The target was a bacterial restriction endonuclease, an enzyme that cuts DNA. The site of interest spanned its N-terminal helix, a neighboring set of strands and loops, and its C-terminal tail.

Target sequence: MINNNDIKKSFNKKKNFWEIDKIKEGFKKFFNENNRYPTATEIDECSYLPASRTLQRRFNGVVGLRQALKLDITDFTKGKVRSEKAKNVNKRAYTLEKNIYDFLNKKFGVEFVHREYFFSDDHRTRTDFFVYHKHGQFSVDVFYPSNKHNFIGCLNSKMRTYRSDVMMQYPVIFLQMNENLKREDIDKVLINKKNKLRSDQQVMCYEEFKNFCSKKTSNTVI

The starting design, an 84-residue minibinder, could not be placed reliably on the target: MKKEKRKAVAKLFIEAFREGKPAEALKKILIVFNSKSKNKSLSKETKEKLKRIYEENKDKNVVLPPDVYREFIEAYLDALEELS

Modelled complex:
């Protein structure tokens, strides 16, 4: 009678108002994360894009989709000429985010780990993971700074993103994944910042993050 | 419903709502259950529980307390079992 497909259809009724601007934002987000546009399979795996068949039917195939979204041909050309080093960094970041998700799922249960969680209806405030444990919730925002200077810039941007009243209600872990940035490097940046982290904000490397999670009690669905 | 099956259905619940907020998910689930009943209906107790959870939390725009979220998943699974 009622099944998961019926529930998905109810949510898809709301998503039937996919405006072209939101579709553009989704494709740009994928491009920024991957330095290329998604395949049809990757579109279907993205939570922030409609199904690829829906897009192709709506826009009369891939060519029509590109035209309707006004995707610049130079965007495709620039992506193809990027350095091999940049391509390798993007592949490593994707793999590490998958490993973080698998870790969180194993510790807390997939039913309690939300990816790409939106804190507002305007879709402007999002965290990479939002995790329910027995006694509370926390956000995780993963970043991969290339060096100490880039780390400072990324951190400043994340601190601005997490200033809304609703996001302030939950601890956020700014999870930096560059293994070459040591706790000492992070601490030097934090000490020298004029704008201090709030008590609900922390910067962690991955080993610290695993220890943080180990102290939380998982939920059960009974 | 056995523990393994309930966990699998809860996983599908999360996948269905990964872009949505828990409060919006509650509203949509109530709409689906009200509109999709066949020859069966939810018990009065289950209907009242789902409605209570929704009414108490509909004004929370983004996040449910952990106990409420767990309770809703459990109530959702109970409702599916009653209609199966």
């Amino acid at each position: 009678m009622i099944n998961n497909n019926d529930i998905k259809k109810s949510f898809n009724k709301k998503k039937n108002f996919w405006e072209i601007d939101k579709i553009k934002e989704g494709f740009k987000k994928f491009f920024n994360e991957n330095n290329r546009y998604p395949t049809a399979t990757e579109i279907d795996e993205c939570s922030y894009l409609p199904a690829s068949r829906t897009l192709q039917r709506r826009f009369n195939g891939v060519v029509g989709l590109r035209q309707a979204l006004k995707l610049d041909i130079t965007d495709f050309t620039k992506g193809k000429v990027r350095s091999e080093k940049a391509k390798n960094v993007n592949k490593r970041a994707y793999t590490l985010e998958k490993n973080i998700y698998d870790f969180l799922n194993k510790k807390f249960g997939v039913e309690f780990v939300h990816r790409e969680y939106f804190f507002s209806d305007d879709h402007r405030t999002r965290t990479d993971f939002f995790v329910y444990h027995k006694h509370g919730q926390f956000s995780v925002d993963v970043f991969y700074p290339s060096n100490k200077h880039n780390f400072i810039g990324c951190l400043n941007s994340k601190m601005r993103t997490y200033r809304s009243d609703v996001m302030m209600q939950y601890p956020v872990i700014f999870l930096q994944m560059n293994e070459n940035l040591k706790r000492e490097d992070i601490d030097k940046v934090l000490i020298n910042k004029k704008n201090k982290l709030r008590s609900d904000q922390q910067v962690m490397c991955y080993e610290e993050f695993k220890n943080f999670c180990s102290k939380k009690t998982s939920n059960t669905v009974i | 419903m056995k523990k393994e099956k309930r966990k699998a259905v809860a996983k599908l619940f999360i996948e269905a709502f990964r872009e949505g907020k828990p409060a919006e998910a509650l509203k949509k689930i109530l709409i689906v259950f009200n509109s999709k009943s066949k020859n069966k209906s939810l018990s009065k107790e289950t209907k009242e529980k789902l409605k209570r959870i929704y009414e108490e939390n509909k004004d929370k725009n983004v996040v449910l307390p952990p106990d409420v979220y767990r309770e809703f998943i459990e109530a959702y699974l109970d409702a599916l079992e009653e209609l199966s």

All structures and effects described here were computed, by predicting each complex and evaluating its interface, and none was measured. Each mutant was built on the working design, meaning the best one so far, and compared with it.

The first mutant was F17V, in binder helix 1, where F17 had no contacts that could be assigned. Computed binding went down. The smaller side chain left the binder's placement just as uncertain, so no contact explained the drop.

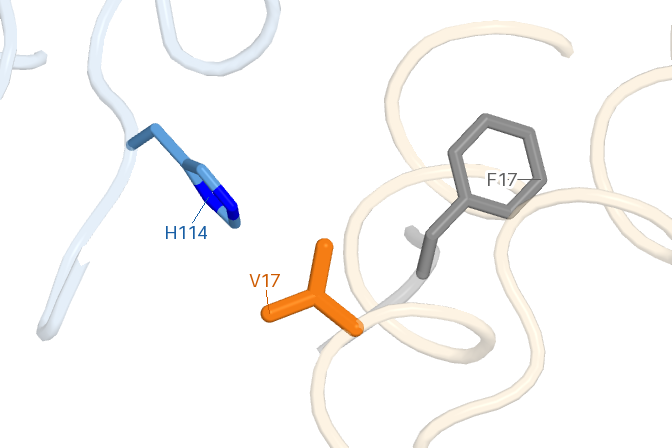
F17V near target H114, with the old side chain in gray, the new one in orange and target residues in blue. Only one of the repeated predictions is pictured each time, with dashes for its possible hydrogen bonds; only those that persist from model to model count as bonds in the text.

K36L replaced a helix 2 lysine, also without known partners, with a hydrophobic residue. It was predicted to destabilize the complex. There was still no dependable binding mode from which to infer a cause.

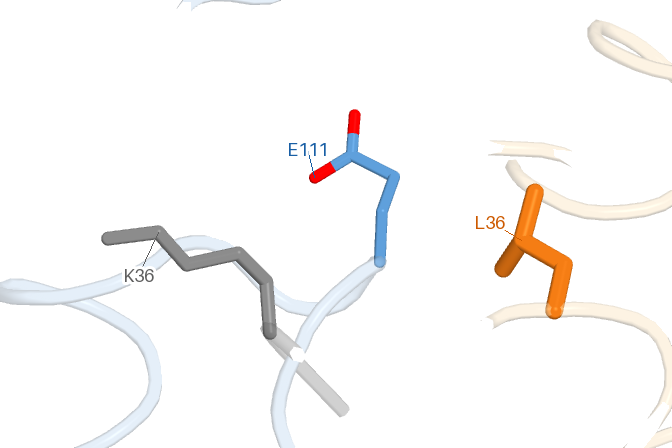
K36L, shown with target E111.

Y69W enlarged an aromatic residue in helix 4 whose contacts were likewise undefined. The mutation was expected to reduce affinity. The binder again failed to settle on a site, and the starting sequence remained the working design.

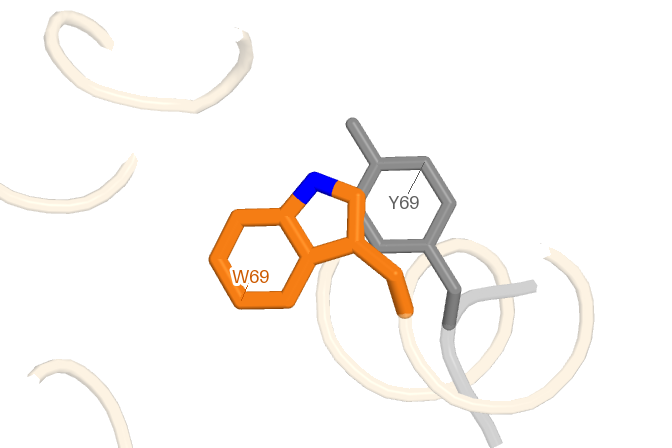
Y69W, with no target residue near enough to be drawn.

A8E put an acidic side chain in helix 1, in place of an alanine with no established partner. Computed binding rose sharply, and A8E was carried forward. The binder now took up a defined position, although E8 itself made no consistent contact with the target. An effect on the helix or on longer-range electrostatics was possible, but direct contacts did not account for the gain.

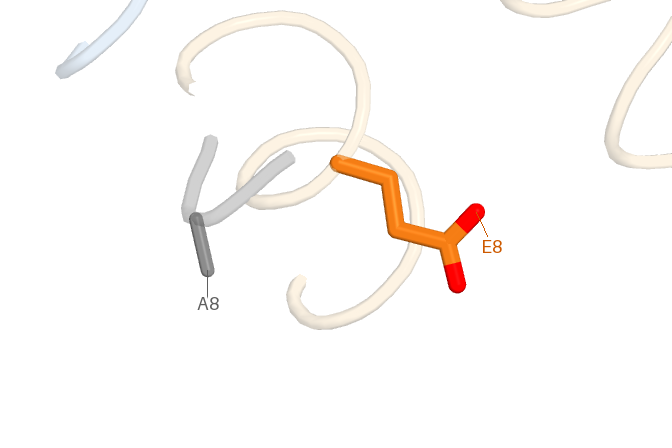
A8E, with no target residue within drawing distance.

A10K lengthened a helix 1 alanine that rested against target V110 and E111. It was predicted to destabilize the complex greatly, and the binder lost its defined position. Although lysine could in principle have paired with target E111, there was probably too little room for it.

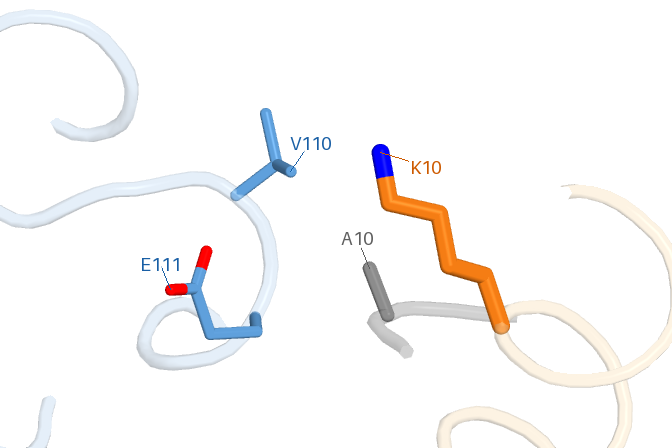
A10K beside target V110 and E111.

K5E/I14A/G20Y combined helix 1 and loop mutations. K5 had no regular partner, I14 lay against target H114, and loop residue G20 grazed target F118 and S120. Computed binding was essentially unchanged, and the mutant was not kept. E5 stayed free, A14 met target E111 and hydrogen-bonded through its backbone to H114, and Y20 leaned on target K14. Elsewhere the binder gained contacts with target I2 and I222, while its F17 came off target H114. Gains and losses may have cancelled.

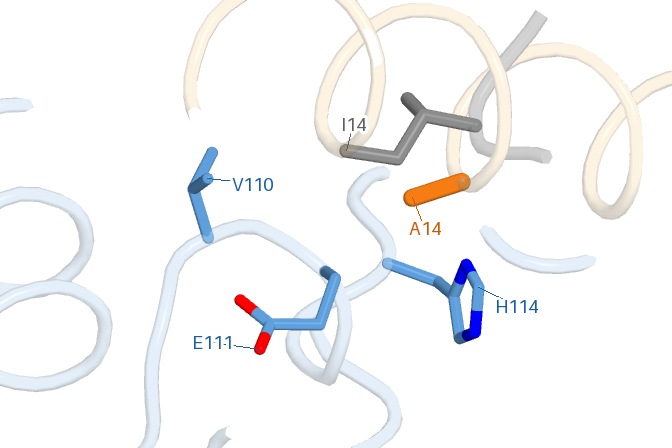
I14A among target V110, E111 and H114.

R6W/P66D/I73V altered R6, which formed a salt bridge with target E111, and two helix 4 residues: P66, seated on target Y132, G136 and Q137, and I73, on target E111 and F112. The combination was expected to reduce affinity severely. No reliable binding mode remained. Losing the salt bridge, placing a charge in the proline's niche and shortening the isoleucine were all plausible causes that could not be separated.

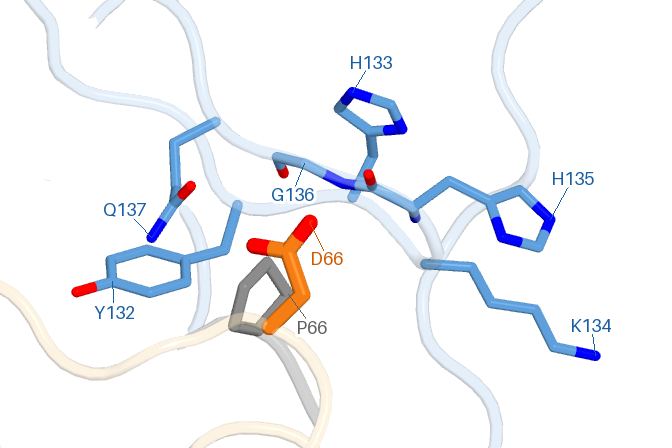
P66D beside the target segment from Y132 to Q137.

I14A/G20Y/F72I again changed I14, on target H114, and G20, at the edge of target F118 and S120, this time with F72, a helix 4 residue lacking a consistent target contact. It was predicted to stabilize the complex strongly and became the working design. A14 again met target E111 and H114, but Y20 now formed a backbone-to-backbone hydrogen bond with target F118, lay on F119 and S120, and hydrogen-bonded to D121. Binder R6 and R18 gained hydrogen bonds to the target backbone at V221 and E116, respectively. Compared with K5E/I14A/G20Y, either F72I helped, perhaps by adjusting the binder's internal packing, or K5E had masked a benefit.

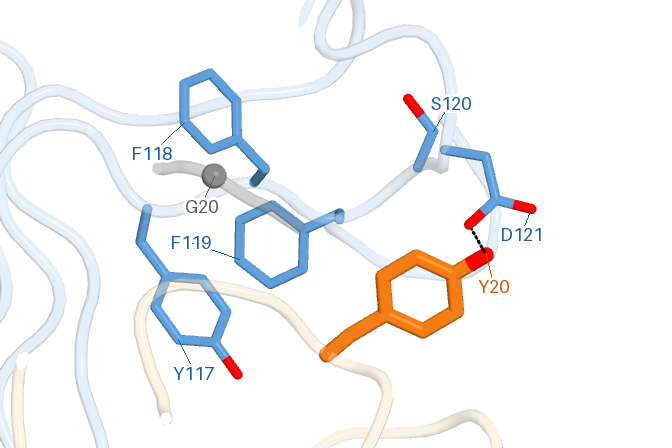
G20Y alongside target Y117 through D121.

F17V was then tried in this new background, where F17 only brushed target H114 and Y117. Computed binding went up, and the mutation was retained. V17 nestled against target H114, while binder Y20, F33 and V62 gained packing with target F11, I2 and F119, respectively. The smaller residue probably let the surfaces fit more closely. Since the same mutation had been unfavorable in the starting design, its value appeared to depend on the mutations adopted in between.

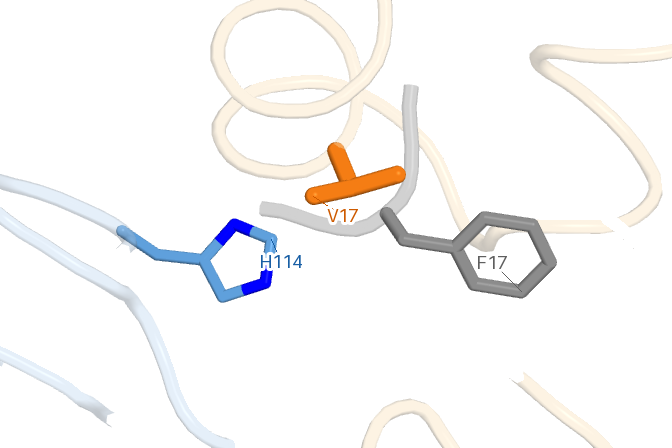
F17V next to target H114.

V63F enlarged a loop valine lodged among target Y117, F119, F130 and Y170. It was predicted to destabilize the complex substantially. F63 kept target F130 and Y170 but lost Y117 and F119, and the neighboring binder V62 came away from target F119 and S120. This aromatic pocket seemed sized for a compact side chain, with a ring displacing the loop.

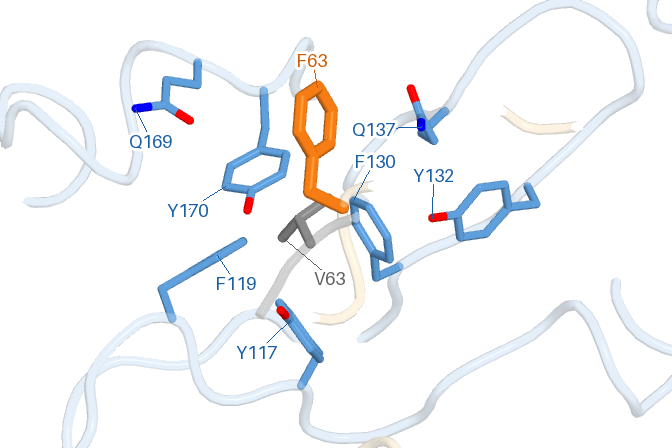
V63F among target residues including Y117, F119, F130 and Y170.

L12D introduced a charge where a helix 1 leucine lay across target N4, I7 and K8. Computed binding fell. D12 hydrogen-bonded to target N4 and formed a salt bridge with K8, but no longer touched I7. The new polar interactions apparently did not repay the loss of hydrophobic packing and the cost of taking a carboxylate out of water.

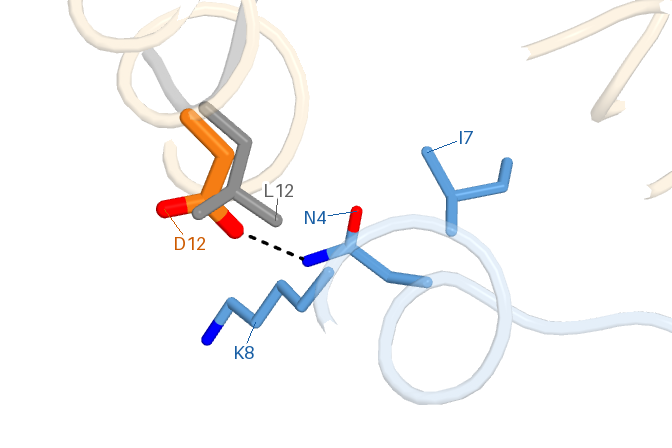
L12D facing target N4, I7 and K8.

E19N/K36H/R70Q replaced three charged residues. E19 skimmed target H123, K36 lay on target I2 and formed a salt bridge with D6, and R70 rested on target F112, N219 and V221 while hydrogen-bonding to N219. A large loss of affinity was expected, and the binder could no longer be placed with confidence. The K36 and R70 interactions looked more important than that of E19, though this mutant alone could not apportion the loss.

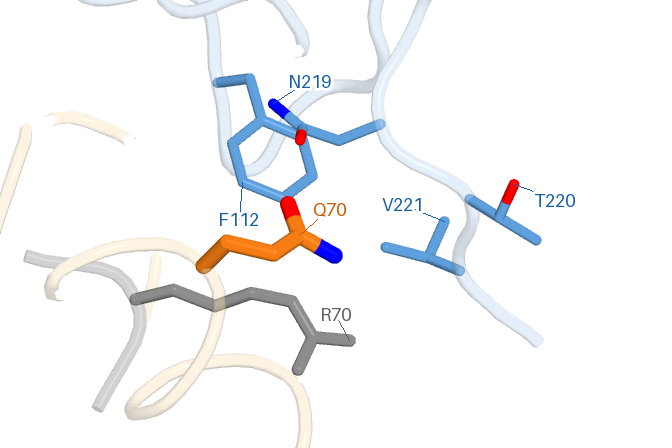
R70Q with target F112, N219, T220 and V221.

E8I exchanged the glutamate introduced earlier, which by now hydrogen-bonded to target N4, for a branched hydrophobic residue. Computed binding dropped steeply. I8 found no lasting partner and the binder shifted, losing the packing of L12 on target K8, that of R18 on target E116, and the salt bridge from K21 to target D121. Together with A8E, this suggested that glutamate helped orient the binder in a way that neither alanine nor isoleucine could.

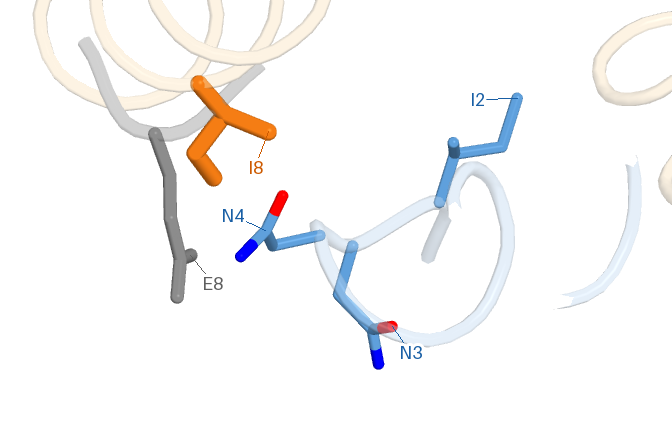
E8I near target I2, N3 and N4.

L12K/V17F/Y20A changed L12, on target N4, I7 and K8; V17, on target H114; and Y20, which at this stage lay against target F11 and K14 and hydrogen-bonded to their backbone. It was predicted to destabilize the complex markedly. K12 and A20 made no persistent contacts, and F17 only grazed target H114 and Y117. A weaker hold on the target's N-terminal region probably added to the cost of reversing F17V.

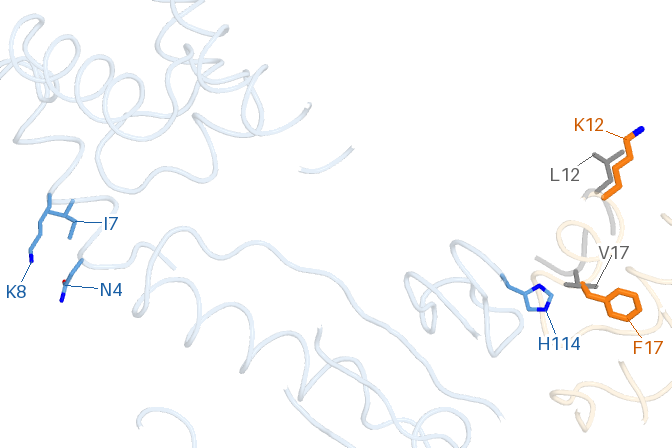
L12K and V17F with target N4, I7, K8 and H114.

R6Y replaced an arginine that now hydrogen-bonded to the backbone of target V221 and lay along I222. It was expected to reduce affinity considerably. Y6 still touched target I222 and both packed against and hydrogen-bonded to E111, but the bond to V221 was gone, and binder A10 and A14 lost their packing on target I222 and E111, respectively. Arginine's reach to the tail backbone seemed to matter more than the substitute contacts.

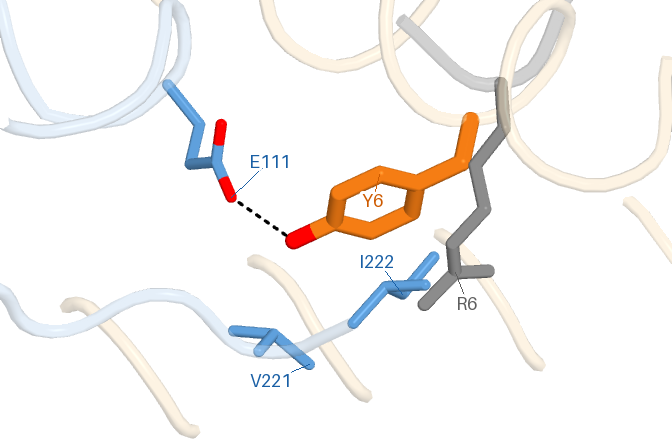
R6Y with target E111, V221 and I222.

R70E reversed the charge of the arginine that lay on target F112, N219 and V221 and hydrogen-bonded to both the backbone and side chain of N219. Computed binding fell by a wide margin, and no dependable placement survived. Glutamate, being shorter and unable to donate hydrogen bonds, presumably could not hold the target's tail.

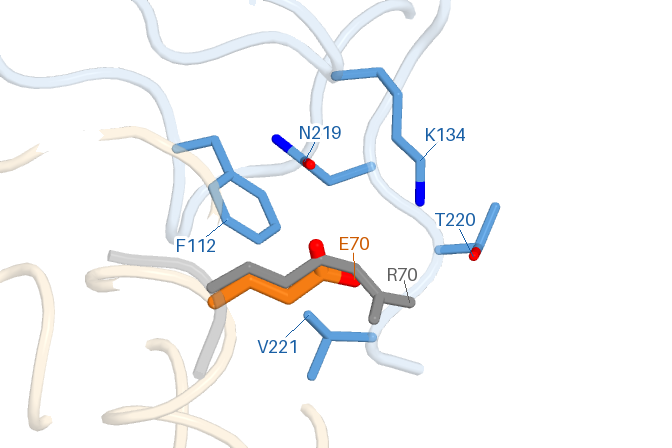
R70E near target F112, K134, N219, T220 and V221.

R70H put a compact polar ring in place of the same arginine, with its contacts to target F112, N219 and V221. It too was predicted to destabilize the complex severely, leaving the binding mode undefined. Histidine carried no negative charge, so the shared problem was more likely the loss of arginine's length and guanidinium group.

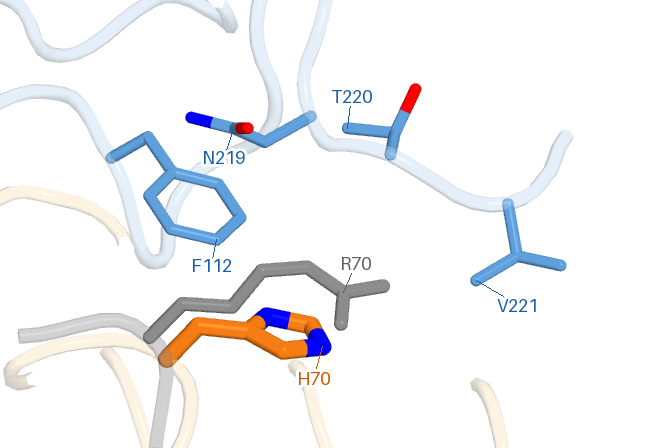
R70H beside target F112, N219, T220 and V221.

E74A trimmed a helix 4 glutamate that rested on target V221. Computed binding stayed about level, and the working design kept E74. A74 retained only a glancing contact with target V221, while binder R18 picked up target F118. The glutamate appeared to be peripheral.

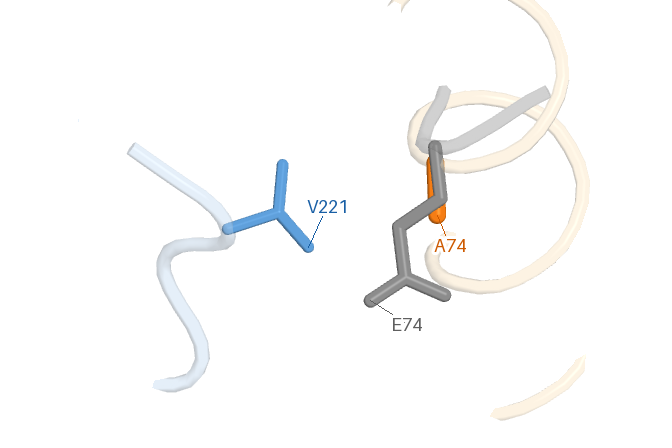
E74A next to target V221.

The best design overall was A8E/I14A/F17V/G20Y/F72I, which had a confidently modelled interface and far higher computed binding than the start. Its sequence was: MKKEKRKEVAKLFAEAVREYKPAEALKKILIVFNSKSKNKSLSKETKEKLKRIYEENKDKNVVLPPDVYREIIEAYLDALEELS

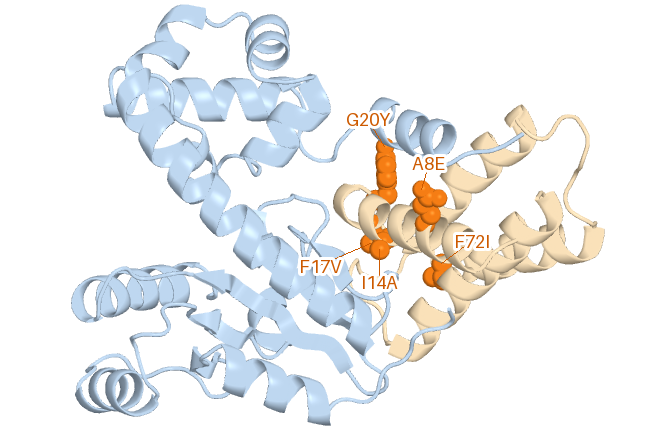
The whole final complex, with the target in pale blue, the binder in pale orange and side chains that differ from the start as orange spheres.

Overall, the predictions favored a binder that engaged the target's N-terminal helix, central strands and C-terminal tail together. At the tail they favored arginines at binder positions 6 and 70, long hydrogen-bond donors able to reach the backbone of target V221 and N219. Near target V110 to H114 they favored small side chains: alanine at binder position 10, valine at 17 once the binder was docked, and alanine at 14, which was tested only in combination. The pocket of target Y117, F119, F130 and Y170 suited a compact valine at binder position 63. Toward the N-terminal helix, the preferred binder residues were leucine at 12 and glutamate at 8. Binder Y20, K36, P66 and I73 also contributed contacts, though their importance in the docked complex rested on combined mutations.

The changes to avoid, by these predictions, were added bulk at binder positions 10, 17 and 63, a charge in place of L12, a nonpolar residue in place of E8, and replacement of either tail-binding arginine. New hydrogen bonds or salt bridges did not raise computed binding when they cost well-fitted packing or a bond to the target's backbone.